Client: What is the target?

Consultant: It is a response regulator from Planctomycetota, possibly just one domain of the protein. The site spans helices, a strand and neighbouring loops, and mixes hydrophobic with charged side chains.

Client: The target sequence is: MSGELEGRKILLVDDDADILTAMRAALADTGAEVSTAGDGDSAVRKIAAEKPDLVVLDMMLPKRSGFLVIEHLRDQDGQKPHVIMITGNQGTRHRVYAESLGVDLYLNKPFRMERLLDGIRNILGEVAQ

The starting design, a helical minibinder of 83 residues, is: HLTKEEREQAATLAEAQEYMKNIKDADDLEELIFAAWSGYFKFKDPEFKRKLAQQVEKFLKEKGPKMPESFKFMLRELLERLQ

Predicted starting complex, target first:
């Protein structure tokens, strides 16, 4: 639905510009305020500066991996963004690992943008006013 | 006659042992990395962290020559946190 995420802030973190473009396009009509980061250091800075409601986080990042970004979030006081983790990991234990990492959703590459969008809607859409 | 706390500790120990087994038995490098990092976040026990560090060092030594640099980077990050 158009505008369904109005007022929400989403940070997309991936070092692949084509993936970032595709994710931005998938969110274009949602009304969400979307920003991007190409590495873990930039992601940490933007989380602090922009206080996103949700972070879509690729684990394979330069400078600072997604695991260190998650550690940063876990060390914060106060309200933390929701996290959708994106990974190439095809293992059958992904649910257990996602719980241990404290993320809201775990998506394996390759993933359909519709699945990412549905995940974001499920996580953020409960408080649509 | 175990207390509630002793029962909870035993369950946590059993879970930590299962994690370590999964890390040792991982066939896929990405699975190994996720299991190792997940264990780091889940268990605060110094003995678990020591054993995890030993296992990660073993993997880097044994599999490092054939491992992509990004995977080695993520394992080295973990070792740094375990020190």
């Amino acid at each position: 639905m158009s505008g369904e995420l109005e007022g929400r802030k989403i940070l997309l973190v991936d070092d692949d510009a084509d993936i970032l473009t595709a994710m931005r396009a998938a969110l274009a009509d949602t009304g969400a305020e979307v920003s991007t980061a190409g590495d873990g250091d930039s992601a940490v800075r933007k989380i602090a500066a922009e206080k996103p409601d949700l972070v879509v986080l690729d684990m394979m990042l330069p400078k600072r991996s997604g695991f260190l970004v998650i550690e940063h979030l876990r060390d914060q006081d106060g309200q933390k963004p929701h996290v959708i983790m994106i990974t190439g990991n095809q293992g059958t234990r992904h649910r257990v690992y996602a719980e241990s990492l404290g993320v809201d959703l775990y998506l394996n590459k390759p993933f359909r943008m519709e699945r990412l969008l549905d995940g974001i809607r499920n996580i953020l859409g409960e408080v649509a006013q | 006659h175990l207390t509630k706390e002793e029962r909870e500790q035993a369950a946590t120990l059993a879970e930590a042992q299962e994690y370590m087994k999964n890390i040792k038995d991982a066939d896929d490098l990405e699975e190994l990395i996720f299991a190792a990092w997940s264990g780091y976040f889940k268990f605060k026990d110094p003995e678990f962290k020591r054993k995890l560090a030993q296992q990660v060092e073993k993997f880097l030594k044994e599999k490092g020559p054939k491992m992509p640099e990004s995977f080695k980077f993520m394992l080295r990050e973990l070792l740094e946190r375990l020190q």

Consultant: Every structure and outcome here is computed, with no measured affinity behind it. Each design mutates the baseline, meaning the best binder so far, and is compared with it.

Client: What comes of tyrosine 19 to proline in helix 1, with methionine 74 to leucine in helix 4?

Consultant: The design ranks worse and is dropped. Tyr19 lies against target Tyr97 and hydrogen-bonds to target Ser100, while Met74 covers target Met60 and Phe67. The variant has no reliable pose. Proline may disturb the helix, but leucine could share the blame.

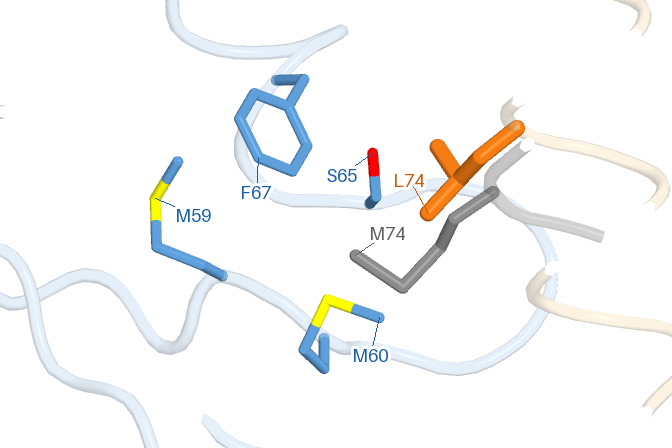
Methionine 74 to leucine near target Met60 and Phe67, with the old side chain gray, the new one orange and the target blue. Only one of the repeated predictions is pictured each time, with dashes for its possible hydrogen bonds; the text counts only contacts that most of the models share.

Client: And glutamate 30 to aspartate with glutamate 31 to aspartate, in helix 2?

Consultant: These are predicted to be tolerated, without gain, so the baseline stays. The shorter Asp30 still touches target Asn89 but loses the hydrogen bonds to it and to target Thr87. Asp31 gives up a salt bridge with target Arg93. Those polar links appear dispensable here.

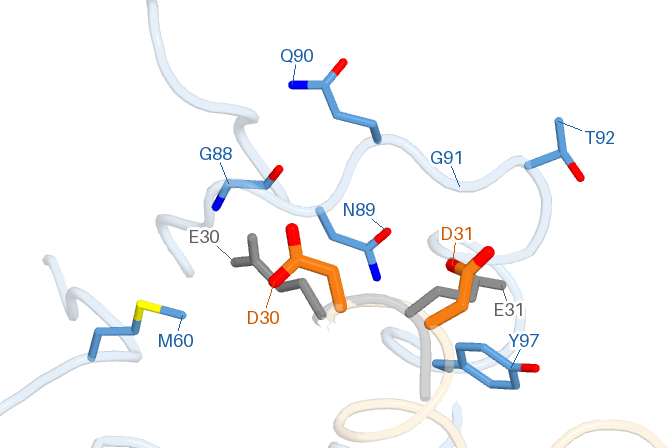
Glutamates 30 and 31 to aspartate, near target Asn89, Gly91 and Tyr97.

Client: What about glutamate 31 to threonine and tryptophan 37 to leucine, also in helix 2?

Consultant: The modelled interaction gets weaker, so neither is kept. The binder's placement becomes uncertain. Since aspartate at 31 manages without the salt bridge, I suspect the loss of Trp37's broad ring from target Phe67 and Leu68, though threonine also removes a charge.

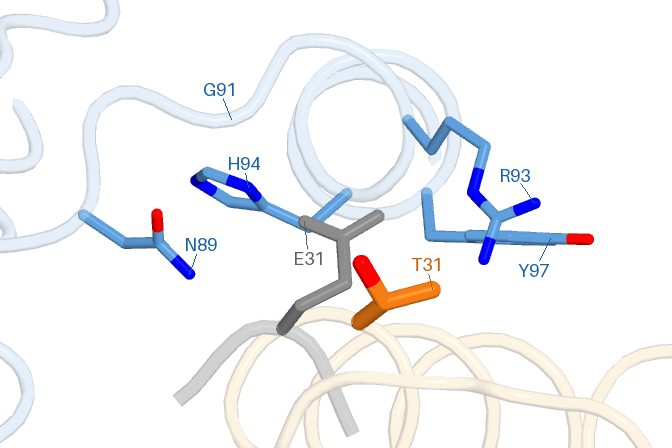
Glutamate 31 to threonine, near target Arg93 and Tyr97.

Client: Lysine 42 to histidine in helix 2, plus methionine 74 to serine?

Consultant: This pair is expected to reduce affinity and is discarded. No dependable complex emerges. Lys42 only grazes target Ser100, so the likelier cause is small, polar serine leaving target Met60 and Phe67 uncovered.

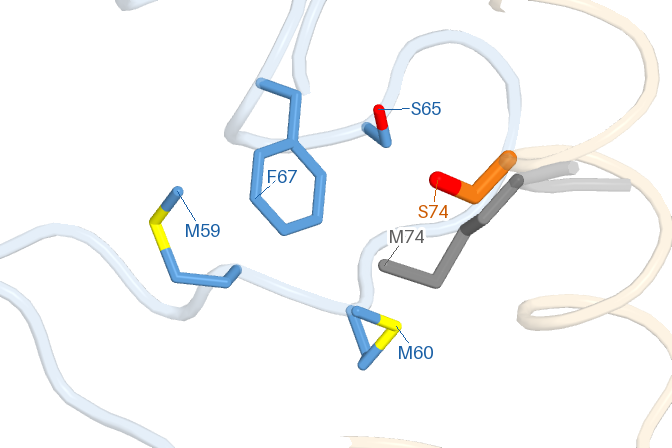
Methionine 74 to serine, near target Met60 and Phe67.

Client: How does tyrosine 19 to methionine fare with serine 70 to arginine in helix 4?

Consultant: It ranks better and becomes the baseline. Met19 rests against target Arg93, replacing the tyrosine's contacts with target Tyr97 and Ser100. Arg70 brushes target Met60 as serine does, and just reaches target Pro62. These modest changes leave the gain unexplained, but position 19 evidently need not be aromatic.

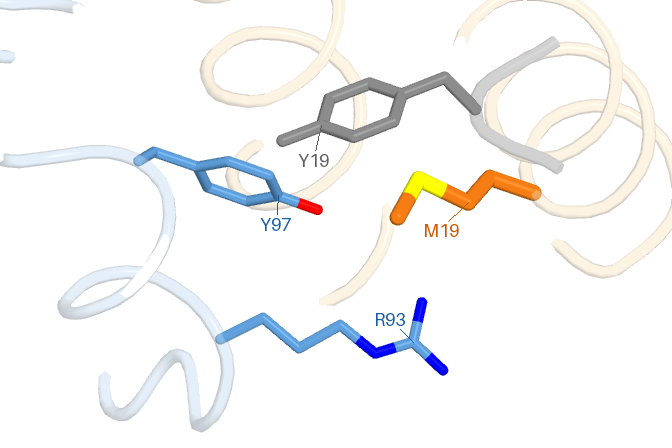
Tyrosine 19 to methionine near target Arg93 and Tyr97, with the old binder overlaid on the new pose.

Client: Alanine 35 to threonine and tyrosine 40 to histidine, both in helix 2?

Consultant: The prediction is that they are damaging, and the baseline stands. Ala35 fits against target Tyr97, whereas threonine hardly meets it, and binder Ser38 loses its packing there too. His40 lacks Tyr40's hydrogen bond to target Glu71. Branching at 35 and shorter reach at 40 could each loosen the fit.

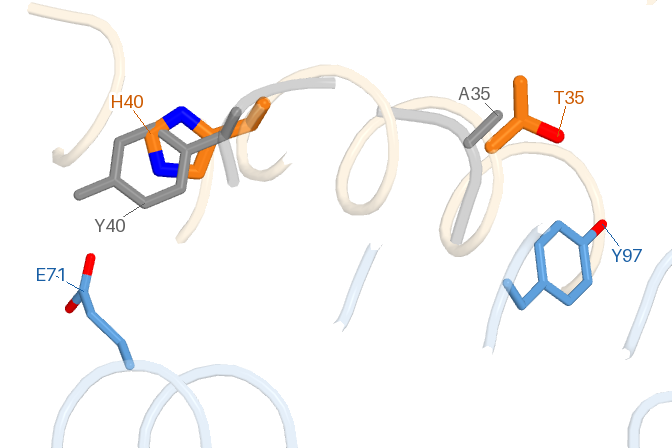
Alanine 35 to threonine and tyrosine 40 to histidine, with target Tyr97 and Glu71.

Client: What of phenylalanine 34 to tyrosine in helix 2, with methionine 74 to isoleucine?

Consultant: The modelled interaction gets stronger, and both carry forward. Phe34 sits in a largely hydrophobic pocket that includes target Met59, Phe67, Met85 and Leu101. Tyrosine keeps that packing and adds a hydrogen bond to target Thr87, a plausible source of the gain. Ile74 preserves methionine's contacts, and both Tyr34 and binder Ile33 now reach target Met60.

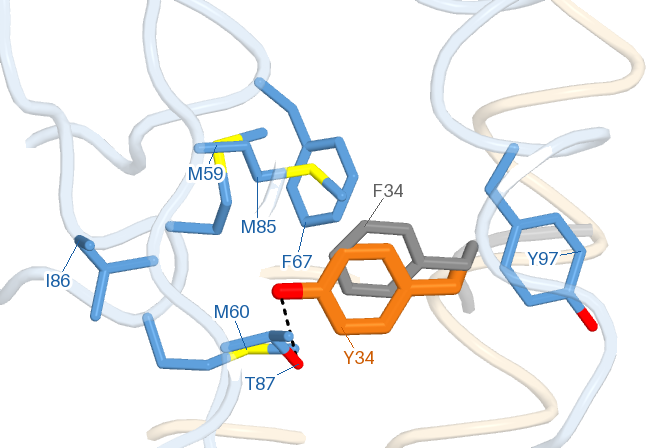
Phenylalanine 34 to tyrosine, among target Met59, Phe67, Met85, Thr87 and Tyr97.

Client: Glutamate 31 to tyrosine, together with arginine 81 to alanine in helix 4?

Consultant: That ranks far worse and is set aside, with no trustworthy pose. In this baseline Glu31 hydrogen-bonds to target Tyr97, and Arg81 forms a salt bridge with target Glu71. Alanine cannot pair charges, and a bulky ring at 31 may crowd its neighbours.

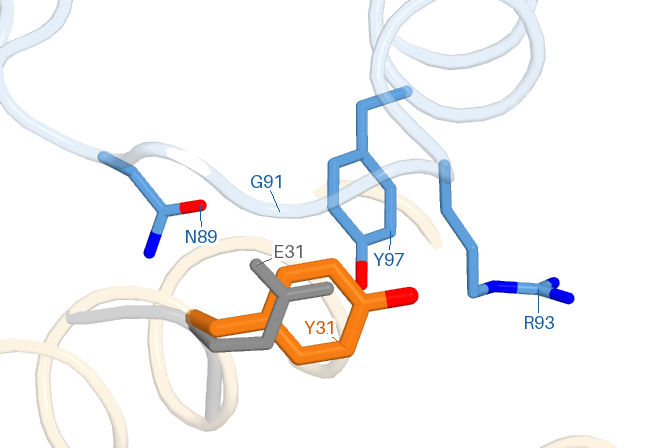
Glutamate 31 to tyrosine, overlaid on the baseline pose near target Arg93 and Tyr97.

Client: Tryptophan 37 to valine and phenylalanine 41 to serine, along helix 2?

Consultant: Affinity is expected to fall sharply, so both are rejected. Trp37 covers target Phe67, and Phe41 nestles among target Ile70, Glu71, Arg74 and Leu101. Removing both rings probably strips away too much nonpolar surface, and the model finds no convincing arrangement.

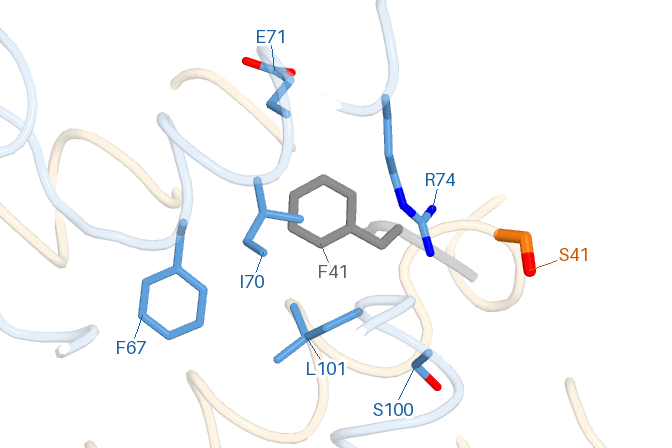
Phenylalanine 41 to serine, overlaid on the baseline pose near target Ile70, Arg74 and Leu101.

Client: And phenylalanine 41 to tryptophan, with glutamate 77 to phenylalanine in helix 4?

Consultant: The modelled interaction gets much weaker, leaving the baseline in place. Glu77 hydrogen-bonds to both the side chain and backbone of target Ser65, which phenylalanine cannot do. Tryptophan may also be too large for Phe41's niche. Without a credible pose, I cannot separate the two.

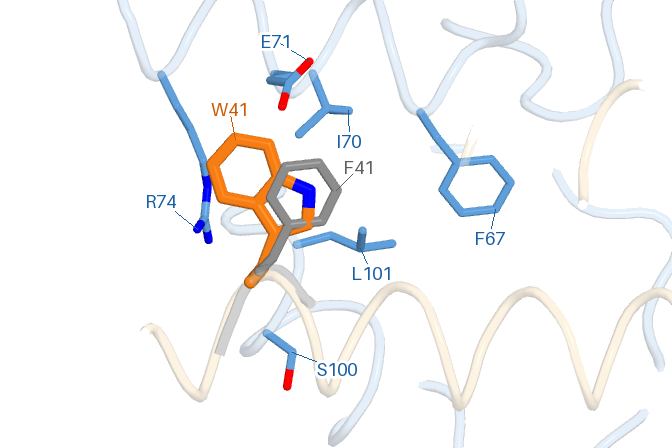
Phenylalanine 41 to tryptophan, overlaid on the baseline pose near target Ile70, Arg74 and Leu101.

Client: What happens with glutamate 15 to tyrosine in helix 1 and tyrosine 40 to asparagine?

Consultant: They are predicted to be very damaging and are not retained. The docking becomes unreliable. Tyrosine cannot reproduce Glu15's salt bridge to target Arg93, and asparagine is probably too short to reach target Glu71 as Tyr40 does.

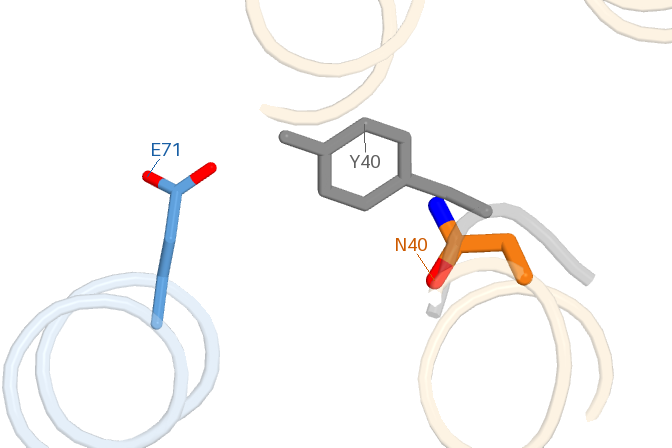
Tyrosine 40 to asparagine, overlaid on the baseline pose beside target Glu71.

Client: Isoleucine 33 to glutamate in helix 2, and phenylalanine 73 to tyrosine in helix 4?

Consultant: This design ranks much worse and goes no further. Ile33 lies on target Met60 and Phe67, where burying a charge should be costly. Phe73, against target Lys63 and Arg64, gains only a hydroxyl. Glutamate is my main suspect, though no firm pose confirms it.

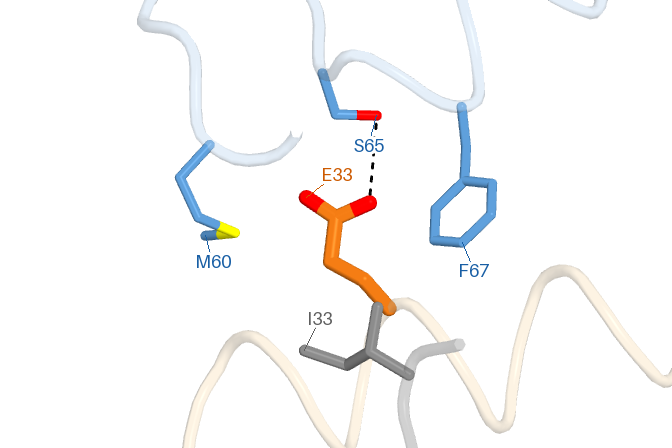
Isoleucine 33 to glutamate, near target Met60 and Phe67.

Client: Tyrosine 40 to isoleucine with isoleucine 74 to threonine?

Consultant: A large reduction in affinity is expected, so the baseline holds. The complex is poorly defined. Isoleucine offers target Glu71 no hydrogen bond, while threonine brings a hydroxyl to target Met60 and Phe67. Each swap seems to mismatch its partner's polarity.

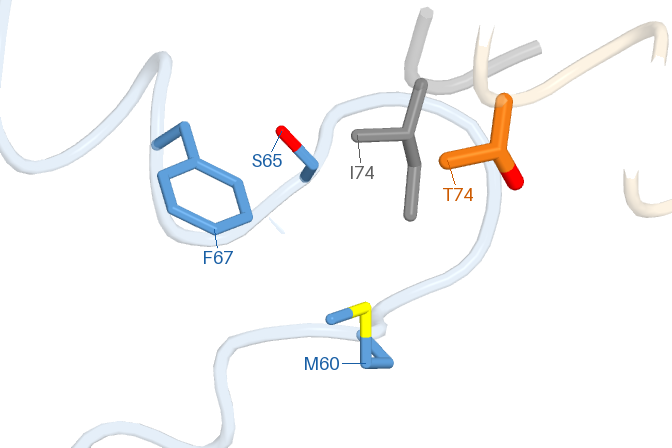
Isoleucine 74 to threonine, overlaid on the baseline pose near target Met60 and Phe67.

Client: How about aspartate 27 to asparagine and serine 38 to alanine, in helix 2?

Consultant: These are predicted to be advantageous and enter the baseline. Asp27's backbone hydrogen bond to target Asn89 gives way to one from Asn27 to the backbone of target Gln90. Ala38 packs against target Tyr97, which serine only skims, and binder Glu30 gains a hydrogen bond to the backbone of target Gly88. Alanine's nonpolar, helix-favoring character may help, but either mutation could be responsible.

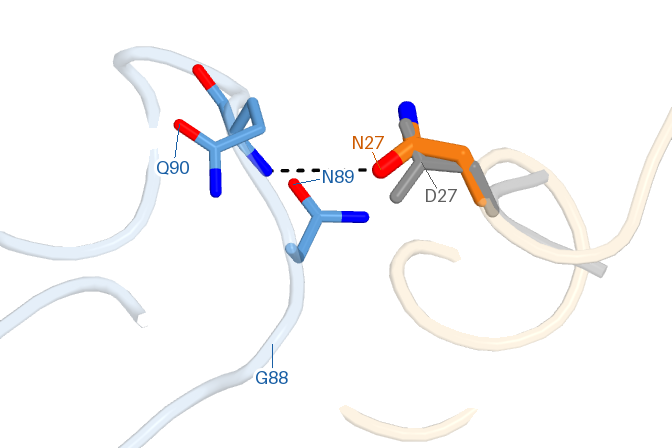
Aspartate 27 to asparagine, beside target Gly88, Asn89 and Gln90.

Client: Leucine 2 to methionine, in a loop, with phenylalanine 73 to arginine?

Consultant: The pair is expected to enhance affinity, and both are adopted. Neither residue at position 2 has a lasting target contact. Phe73 merely leans on target Lys63, whereas Arg73 also meets target Pro62 and hydrogen-bonds to the backbone of target Leu61 and Lys63. Arginine suits exposed carbonyls, so it probably drives the gain.

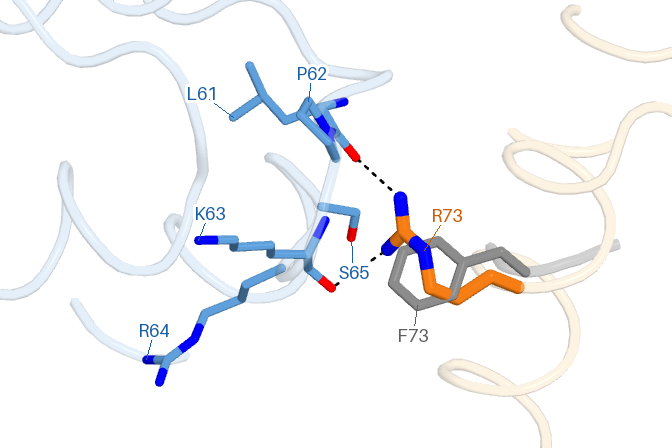
Phenylalanine 73 to arginine, along the target loop from Leu61 to Ser65.

Client: Arginine 73 to glutamine and arginine 81 to glutamine?

Consultant: The modelled interaction weakens greatly, and the arginines stay. No pose can be trusted. Shorter, neutral glutamine may miss the loop backbone from position 73, and at 81 it cannot form the salt bridge with target Glu71.

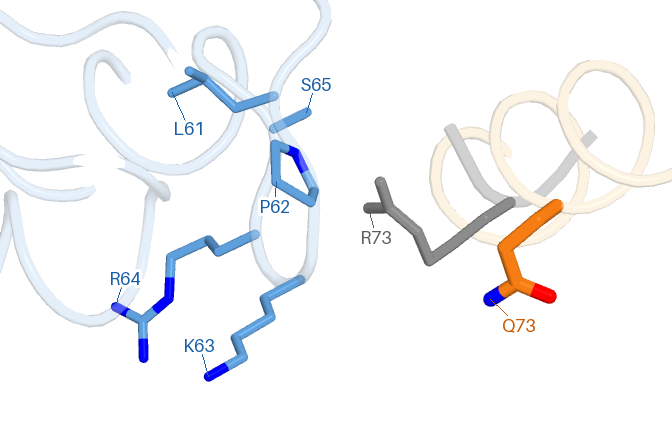
Arginine 73 to glutamine, overlaid on the baseline pose near target Leu61, Pro62 and Lys63.

Client: Lysine 42 to arginine, plus proline 65 to glycine in helix 3?

Consultant: The ranking is essentially unchanged, and so is the baseline. Arg42, like lysine, scarcely touches target Ser100, and binder position 65 makes no sustained contact either way.

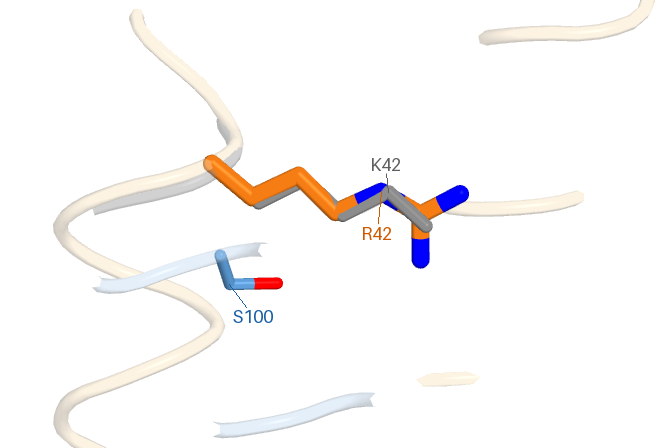
Lysine 42 to arginine, beside target Ser100.

Client: Glutamine 54 to glutamate in helix 3, and glutamate 80 to alanine in helix 4?

Consultant: Both together are predicted to be tolerated but bring no benefit, so they are left out. Neither position engages the target steadily, before or after, which likely explains the indifference.

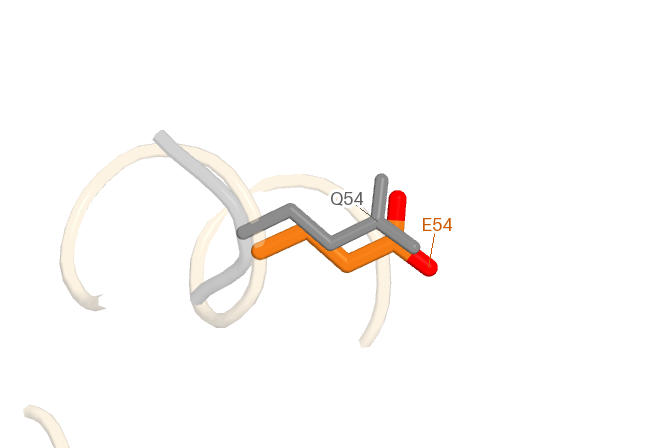
Glutamine 54 to glutamate, with no target residue close enough to draw.

Client: Asparagine 27 to phenylalanine and arginine 81 to glutamate?

Consultant: It ranks far worse and is abandoned. Glu81 still touches target Leu68 but puts a negative charge beside target Glu71, presumably turning attraction into repulsion. Phe27 loses the backbone hydrogen bond that Asn27 makes to target Asn89 in this baseline, and binder Glu15 loses its salt bridge. Some new packing elsewhere does not compensate.

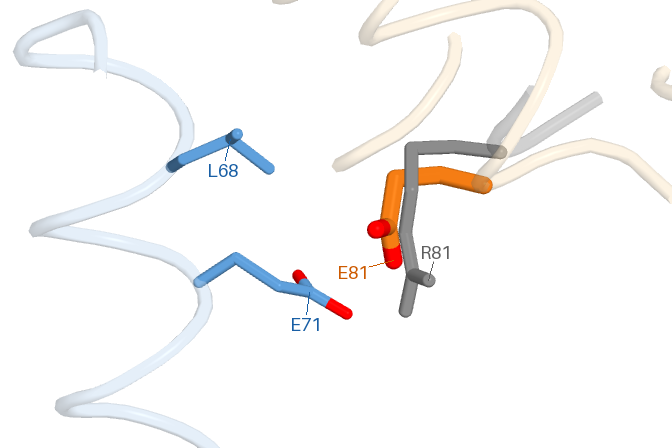
Arginine 81 to glutamate, near target Leu68 and Glu71.

Client: Which design is best overall?

Consultant: The one completed by leucine 2 to methionine and phenylalanine 73 to arginine. It also carries Met19, Asn27, Tyr34, Ala38, Arg70 and Ile74, and ranks far better than the start, with a confidently predicted interface. In this model Arg70 forms a salt bridge with target Asp15 and hydrogen-bonds to the backbone of target Met60.

Its sequence is: HMTKEEREQAATLAEAQEMMKNIKDANDLEELIYAAWAGYFKFKDPEFKRKLAQQVEKFLKEKGPKMPERFKRILRELLERLQ

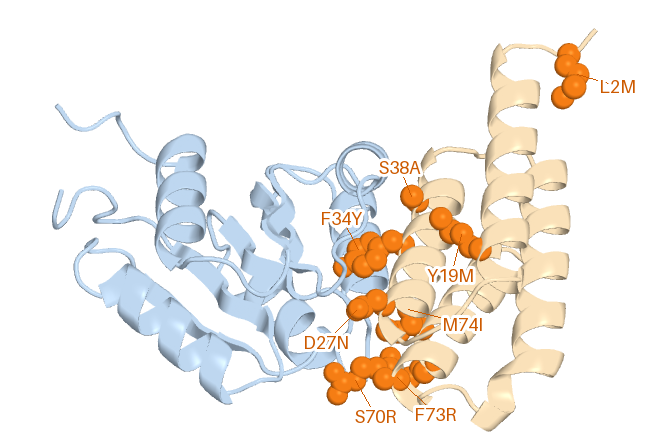
The whole final complex, with the target pale blue, the binder pale orange and side chains that differ from the start as orange spheres.

Client: So what does this target want from a binder?

Consultant: Mutations come in pairs, so individual preferences are inferences. The predictions favor a hydrophobic centre on helices 2 and 4: Ile33 and Ile74 over target Met60 and Phe67, Tyr34 in the pocket with its hydroxyl at target Thr87, Trp37 and Phe41 alongside, and small alanines at 35 and 38 against target Tyr97.

Around that centre they favor long polar side chains: Tyr40 and Arg81 for target Glu71, Glu77 for target Ser65, Glu15 for target Arg93, and Arg70 and Arg73 for the target loop from Met60 to Lys63. They argue against polar residues at 33 or 74, shrinking the rings at 37, 40 and 41, and removing or reversing the positive charge at 81.